# Substitutions in a minibinder modelled against TsaE

The target is the tRNA threonylcarbamoyladenosine biosynthesis protein TsaE.

Target sequence: MITIHNLNEMDKFAQILVKHLSAKDLILLNGDLGAGKTTLTQFIGKALGVKRTINSPTFNIIKSYTGSSIRLHHMDCYRLEGEEDDLGFDEYFEDNAIIVIEWSKFIKDFLPPNHLTINISVKDANERQVSIETHGQHYALVKEAILNELSSN

Starting binder sequence: PPLSRAEYRRRFFAEFERGLREFLEDQAEDDDDDDEADARALRTFLRQVRRQIRRYRRFLRRNR

Predicted complex (target, then binder):
Amino acid sequence: MITIHNLNEMDKFAQILVKHLSAKDLILLNGDLGAGKTTLTQFIGKALGVKRTINSPTFNIIKSYTGSSIRLHHMDCYRLEGEEDDLGFDEYFEDNAIIVIEWSKFIKDFLPPNHLTINISVKDANERQVSIETHGQHYALVKEAILNELSSN
Amino acid sequence: PPLSRAEYRRRFFAEFERGLREFLEDQAEDDDDDDEADARALRTFLRQVRRQIRRYRRFLRRNR
Repeated sequence: MITIHNLNEMDKFAQILVKHLSAKDLILLNGDLGAGKTTLTQFIGKALGVKRTINSPTFNIIKSYTGSSIRLHHMDCYRLEGEEDDLGFDEYFEDNAIIVIEWSKFIKDFLPPNHLTINISVKDANERQVSIETHGQHYALVKEAILNELSSN
Repeated sequence: PPLSRAEYRRRFFAEFERGLREFLEDQAEDDDDDDEADARALRTFLRQVRRQIRRYRRFLRRNR
């Protein structure tokens, strides 16, 4: 649906995405290992004004970052495969922050029903295909706004 | 293939050490004007540690 040709275009996509997000917005990132989920998360953080380095998943599963005016909660649930324990996810979903989740299928029983999903697939060495799926009317409006801005640019 | 008990133990403590170091670094870099955020982060860390202990105990039961 949307082709991203290089890192600069991924950065621009993240900027447009963040422009239309608000507190408590939940973004799920789907894609195979190496597809660019963490790279997109890093650009989302940059667009939110996060100064600290955003890194790959660790033992802690959830890391929080202070942005210019809003906090980012980054979850990577890859290590939860096979034992999907509640780590207190609701405390993060209810916080006034943007929430970005990689590998959310491993916590599906804990996910809010409404969210925006970004699917990233490798097209070739430097190119990615990105599609946006939405659950709930709020996110449908967010998707429409993002796509309208992308088509204007 | 399944890990030996010794190998699982080594990986468990290496993972725990890495997690604790990262948690402490995050707390040192974080703004201390948000006590609820600090408490939330601690609760999450402790829940993950408890989860790993349960996995370790289960591993030992299954791999006698």

Each effect below rests on a computed assessment of a predicted interface, so neither structures nor outcomes were measured.

## 1. F13L

F13L left predicted affinity about the same as that of the starting design, which served as the first reference. Neither phenylalanine nor leucine at this position in the binder's first helix made a steady target contact, so there was probably little to gain or lose. The substitution was not kept.

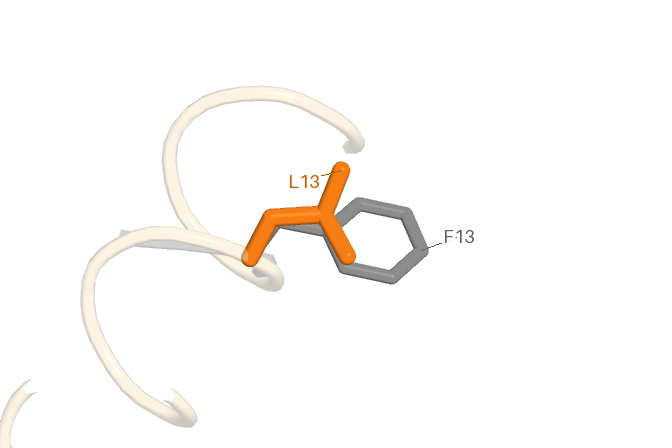
F13L, with no target residue near enough to draw; close-ups show the old side chain in gray, the new one in orange and target residues in blue. These views use one predicted model apiece and draw its polar contacts as dashes; some don't hold up in repeat predictions, and the text doesn't count them.

## 2. E22Q and R40P

Together, E22Q and R40P were predicted to destabilize the complex. In the first helix, binder Glu22 had hydrogen-bonded to target Thr58 and formed a salt bridge with Lys63, whereas neutral Gln22 only rested against Lys63. In the second helix, binder Arg40 had lain along target Glu91, Tyr92 and Asp95, pairing with the last; proline made just a backbone hydrogen bond to Tyr92.

Binder Arg47 also lost its bonds to target Glu91 and Leu87. Proline can distort a helix, but neither substitution could be blamed individually, and both were dropped.

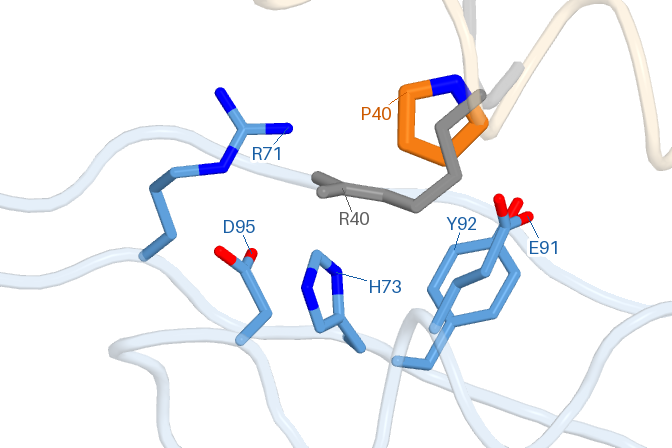
R40P beside target Arg71, Glu91, Tyr92 and Asp95.

## 3. E15W and R43K

Predicted affinity was lower with E15W and R43K, and neither was kept. In the binder's first helix, Trp15 gave up glutamate's salt bridge with target Arg79 and packed against Phe59. In the second, Lys43 preserved arginine's bridge to target Glu91, but binder Arg47 again lost its bonds to Glu91 and the Leu87 backbone. The new aromatic contact apparently did not cover the losses at the two sites.

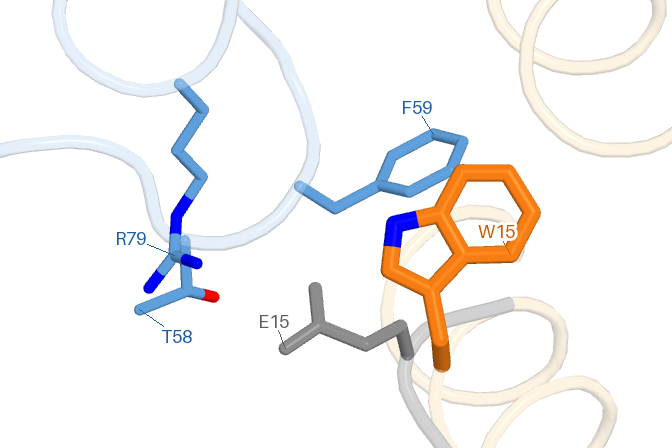
E15W near target Thr58, Phe59 and Arg79.

## 4. T44W

T44W made no appreciable difference to predicted affinity. Thr44, in the binder's second helix, had packed on target Ile62 and Tyr92 and hydrogen-bonded to the tyrosine. Tryptophan lost that bond, made one to the Asn60 backbone and spread farther, over Ile61, Leu87, Gly88 and Phe89. Meanwhile, binder Gln48 and Arg51 each lost a hydrogen bond to the target backbone, which may have offset the extra packing. Threonine stayed.

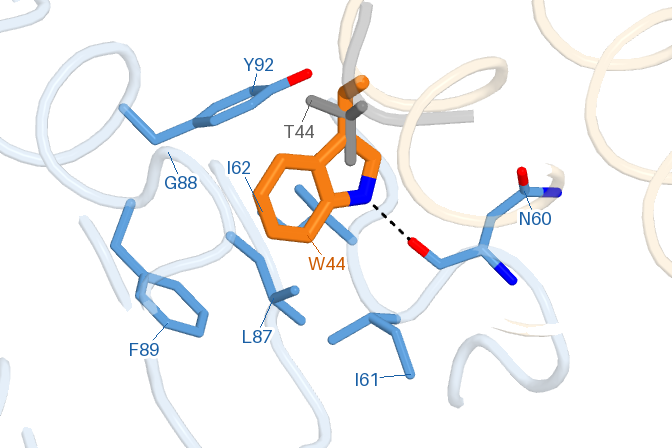
T44W among target Asn60, Ile61, Ile62, Leu87, Phe89 and Tyr92.

## 5. R40M

With R40M, predicted affinity was essentially unchanged, so the reference stood. Binder Met40 covered target Glu91, Tyr92 and Asp95 as arginine had. It lost the salt bridge to Asp95, but also removed a positive charge from beside target Arg71. Those effects may have cancelled, and the result suggested that a long, flexible side chain mattered more here than its charge.

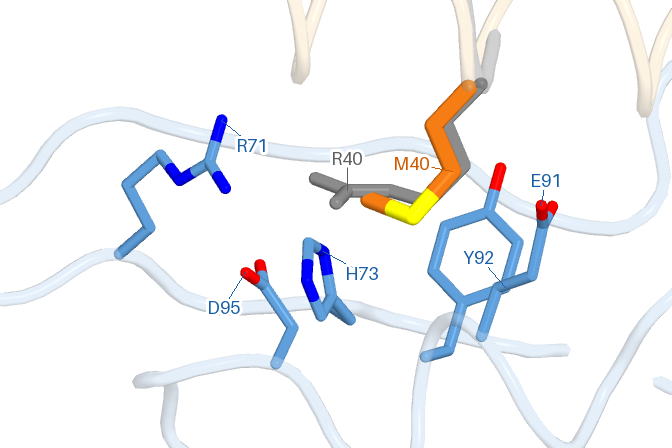
R40M alongside target Arg71, Glu91, Tyr92 and Asp95.

## 6. R43Q

R43Q was expected to reduce affinity and was discarded. Binder Arg43 had formed a salt bridge with Glu91 on a target helix, which the shorter, neutral glutamine only grazed. Binder Arg47, one turn along, lost its bridge to Glu91 too, suggesting that the two arginines engaged this carboxylate as a pair.

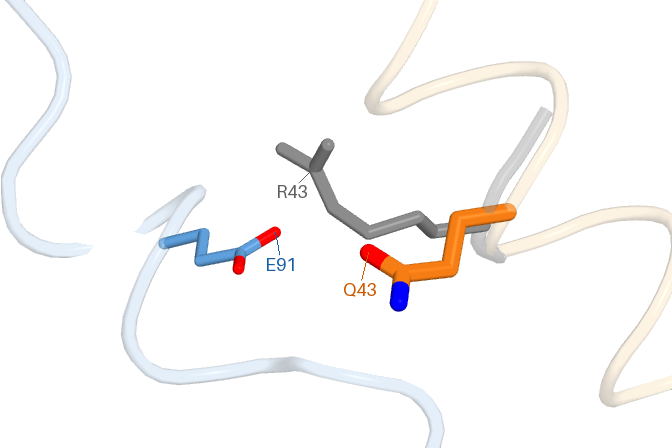
R43Q opposite target Glu91.

## 7. R47H

R47H was predicted to destabilize the complex. Binder Arg47 had packed on target Leu87, hydrogen-bonded to its backbone and formed a salt bridge with Glu91. Histidine retained only the packing. Being shorter and mostly uncharged at neutral pH, it probably could not serve both polar partners. Arginine remained.

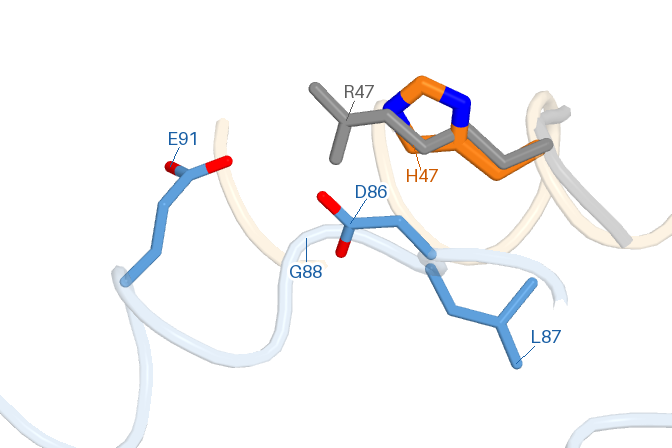
R47H next to target Leu87, Gly88 and Glu91.

## 8. D26E

Predicted affinity was higher with D26E, and this mutant became the reference. Asp26, in the binder's first helix, had formed a salt bridge with Arg52 in a target loop. Glu26 instead packed against Ser64 on a target strand and hydrogen-bonded to its backbone.

The extra methylene probably supplied the reach. A relatively fixed strand backbone may be a better anchor than a mobile arginine, enough here to outweigh the loss of binder Glu22's hydrogen bond to target Thr58 as well.

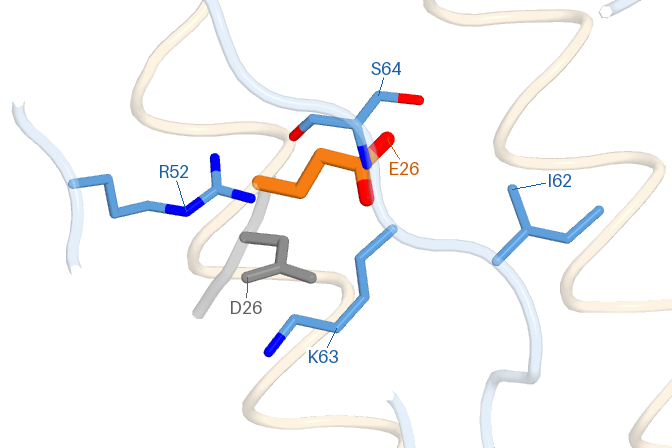
D26E with target Arg52, Lys63 and Ser64.

## 9. E29I

E29I lowered predicted affinity and was not carried forward. In the new reference, binder Glu29 in the first helix packed on target Arg52 and Thr66, with a salt bridge to the former and a hydrogen bond to the latter's backbone. Isoleucine's nonpolar side chain kept only the packing on Arg52, and binder Glu26 stopped packing on target Ser64. A new bridge from binder Asp32 to target Arg71 apparently did not compensate.

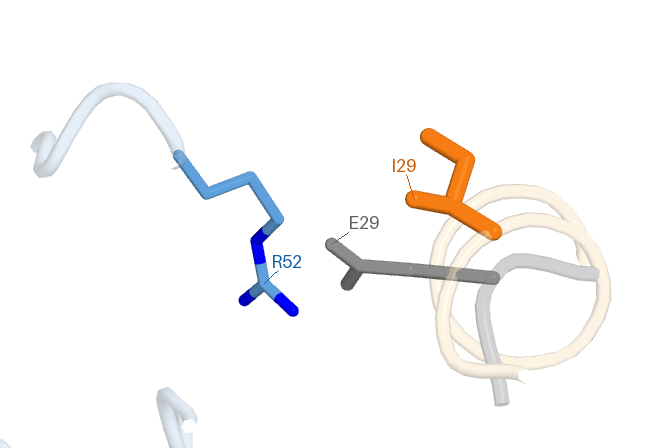
E29I near target Arg52, with the old binder laid onto the new pose.

## 10. R58Q

Predicted affinity held about level with R58Q. Arg58, late in the binder's second helix, had formed a salt bridge with target Glu83, while glutamine found no steady partner. Exposed ion pairs often contribute little because water competes for both charges, which may have applied here. The reference kept its arginine.

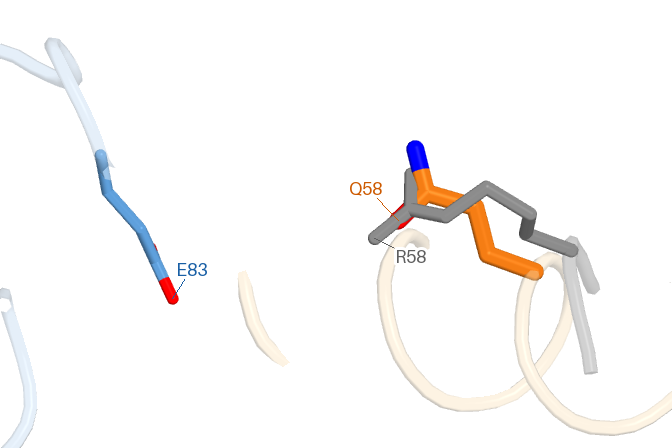
R58Q near target Glu83.

## 11. E26R

E26R was expected to reduce affinity, so Glu26 stayed. Binder Arg26 lost both the packing on target Ser64 and the hydrogen bond to its backbone, and only brushed Arg52. Arginine's side chain cannot accept hydrogen bonds as a carboxylate does, and its charge was probably a poor match for the nearby target Arg52 and Lys63.

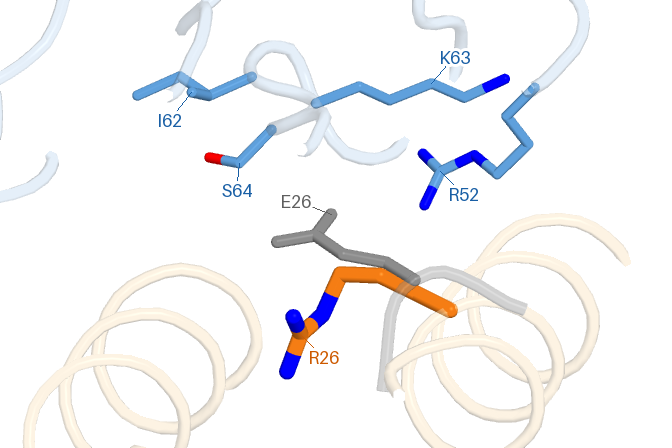
R26 replacing glutamate in E26R, near target Arg52, Lys63 and Ser64.

## 12. R51L

R51L was predicted to stabilize the complex and joined D26E in the reference. Arg51, in the binder's second helix, had hydrogen-bonded to the backbone of target Arg79 and Glu83, packed on Leu80 and Asp85, and formed a salt bridge with Asp85. Leucine simply packed against Glu83 and Asp85.

Those local changes did not explain the gain, but nearby adjustments might. Binder Phe16 came into contact with target Phe59, while binder Gln48 moved from Phe59 to pack on and hydrogen-bond with Asn60. The smaller residue may have let the helices settle more favorably.

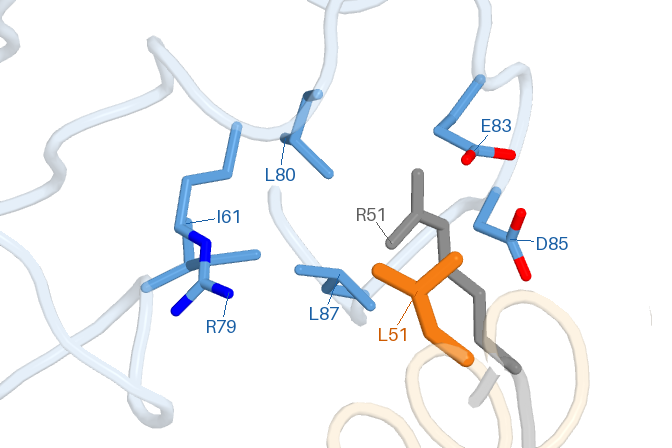
R51L beside target Arg79, Leu80, Glu83 and Asp85.

## 13. E25D

E25D had no clear effect on predicted affinity and was left out. Both acids at this position in the binder's first helix made only glancing contact with target Arg52. Side-chain length had mattered next door at binder position 26, but here there was little interaction for it to alter.

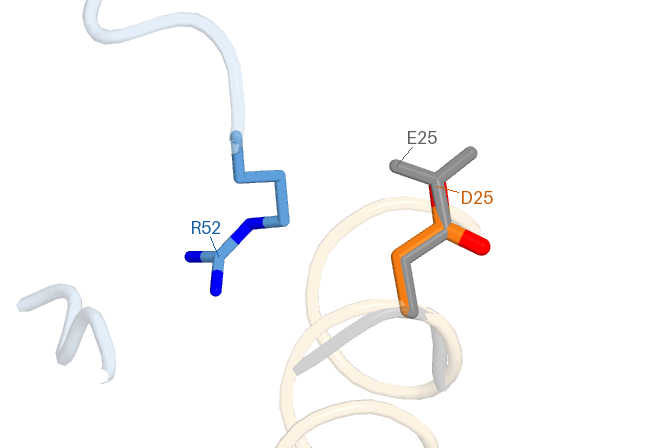
E25D near target Arg52.

## 14. R40Y

Predicted affinity was much lower with R40Y, and the mutant was dropped. Binder Tyr40 left arginine's site on target Glu91, Tyr92 and Asp95 and packed against Ser64 and Arg71. The binder shifted, costing its Glu26 the contacts with target Ser64 and its Phe16 the packing on target Phe59. A rigid ring perhaps could not follow the surface as arginine and methionine had.

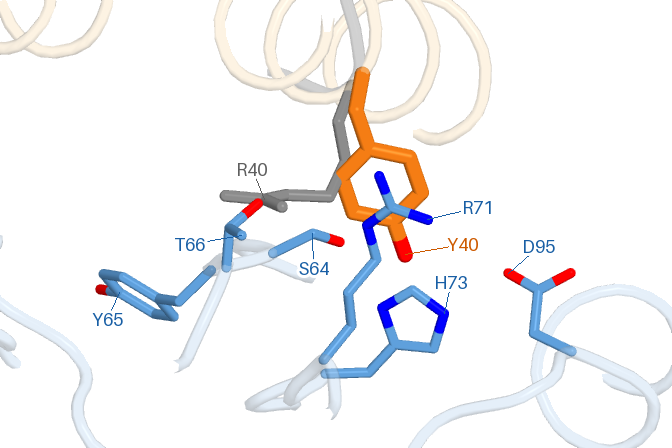
R40Y near target Ser64, Arg71 and Asp95, with the old binder laid onto the new pose.

## 15. R40H

R40H was predicted to destabilize the complex greatly, so Arg40 was retained. Binder His40 hydrogen-bonded to target Asp95 and packed against it, Arg71 and Asn96, but the contacts with Glu91 and Tyr92 were gone and the binder adopted a different pose. As with tyrosine, a ring seemed unable to stand in for a flexible chain.

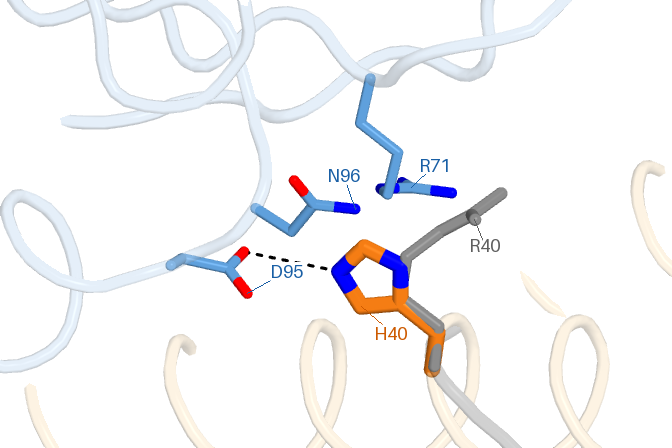
R40H with target Arg71, Asp95 and Asn96, the old binder laid onto the new pose.

## 16. R40T and R47F

Combining R40T with R47F was expected to reduce affinity sharply. Binder Thr40 touched only target Arg71. Binder Phe47 packed on target Ile62, Gly88, Phe89 and Tyr92, but lacked arginine's bonds to Leu87 and Glu91. The pose shifted, and binder Glu15, Phe16 and Gly19 lost their respective contacts with target Arg79, Phe59 and Asn60. Both positions had already proved sensitive, so either substitution could have been responsible; neither was kept.

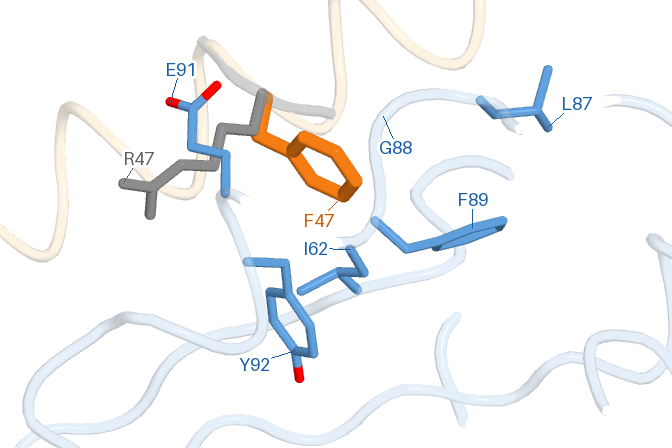
R47F among target Ile62, Phe89, Glu91 and Tyr92, with the old binder laid onto the new pose.

## 17. R18Q and R55K

R18Q with R55K was expected to enhance affinity, and both entered the reference. In the binder's first helix, Gln18 only skimmed target Thr58, as arginine had. In the second, Lys55 kept the hydrogen bond to the target's Arg79 backbone and the packing on Glu83. It lost the salt bridge with Glu83, but also the close approach to Arg79's positive charge.

Binder Gln52 gained a hydrogen bond to the target's Phe59 backbone. That bond and reduced repulsion were plausible reasons for the gain, although the two substitutions were not tested separately.

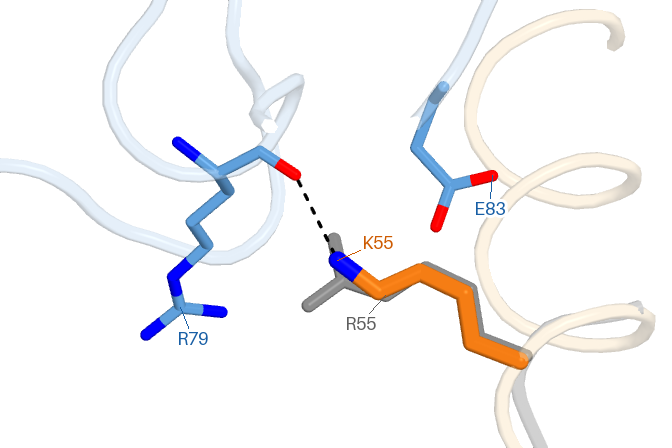
R55K beside target Arg79 and Glu83.

## 18. E22D and Q52N

E22D and Q52N together left predicted affinity much as it was. Binder Asp22 kept the salt bridge with target Lys63 and also packed against it. Binder Asn52, like glutamine, packed on target Phe59 and hydrogen-bonded to its backbone. Both shorter side chains still reached their partners, which probably explained the tolerance. The reference was unchanged.

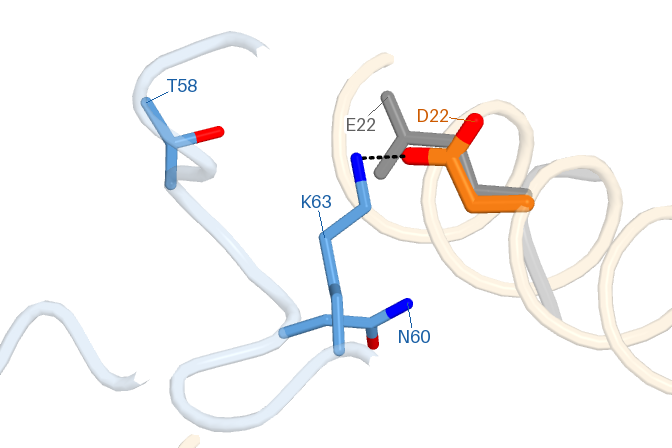
E22D near target Thr58, Asn60 and Lys63.

## The resulting design

The best design overall carried R18Q, D26E, R51L and R55K. Its predicted affinity was much higher than that of the start, and its interface was modelled with confidence.

Final binder sequence: PPLSRAEYRRRFFAEFEQGLREFLEEQAEDDDDDDEADARALRTFLRQVRLQIRKYRRFLRRNR

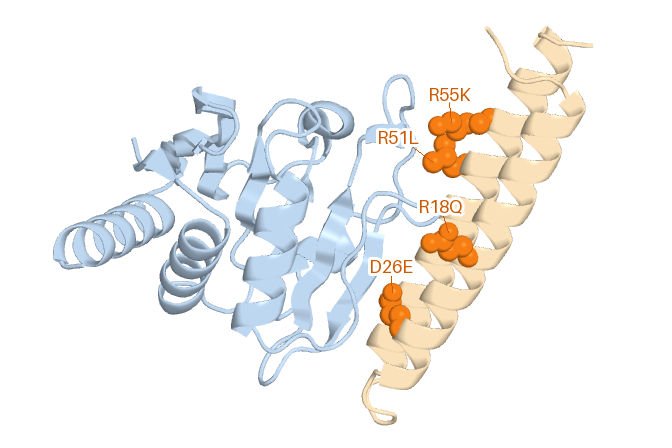
The whole final complex, with the target in pale blue, the binder in pale orange and side chains differing from the start as orange spheres.

## What the predictions favored

On the binder's first helix, the predictions favored acidic side chains: Glu26 reaching the target's Ser64 backbone, and Glu29 engaging target Arg52 and Thr66. Binder Glu15 and Glu22 paired with target Arg79 and Lys63, although neither was varied alone. In the final model, binder Phe12, Phe16, Val49 and Gln52 surrounded target Phe59, while binder Gln48 hydrogen-bonded along target Asn60 to Ile62.

On the second helix, they favored arginines at binder positions 43 and 47, both facing target Glu91, and a long, flexible residue such as arginine or methionine at 40, lying over target Tyr92 and Asp95. Near the target loop spanning Glu83 and Asp85, leucine was preferred to arginine at binder position 51, and Lys55 was favored in combination with Gln18. Binder positions 13, 25, 44 and 58 tolerated the substitutions tried.

The changes to avoid, by these predictions, were rings at binder position 40, arginine at 26, isoleucine at 29, and anything that broke the bridge between binder Arg47 and target Glu91. Salt bridges were not equally valuable: every mutant that lost that one had lower predicted affinity, while all three improvements gave up another.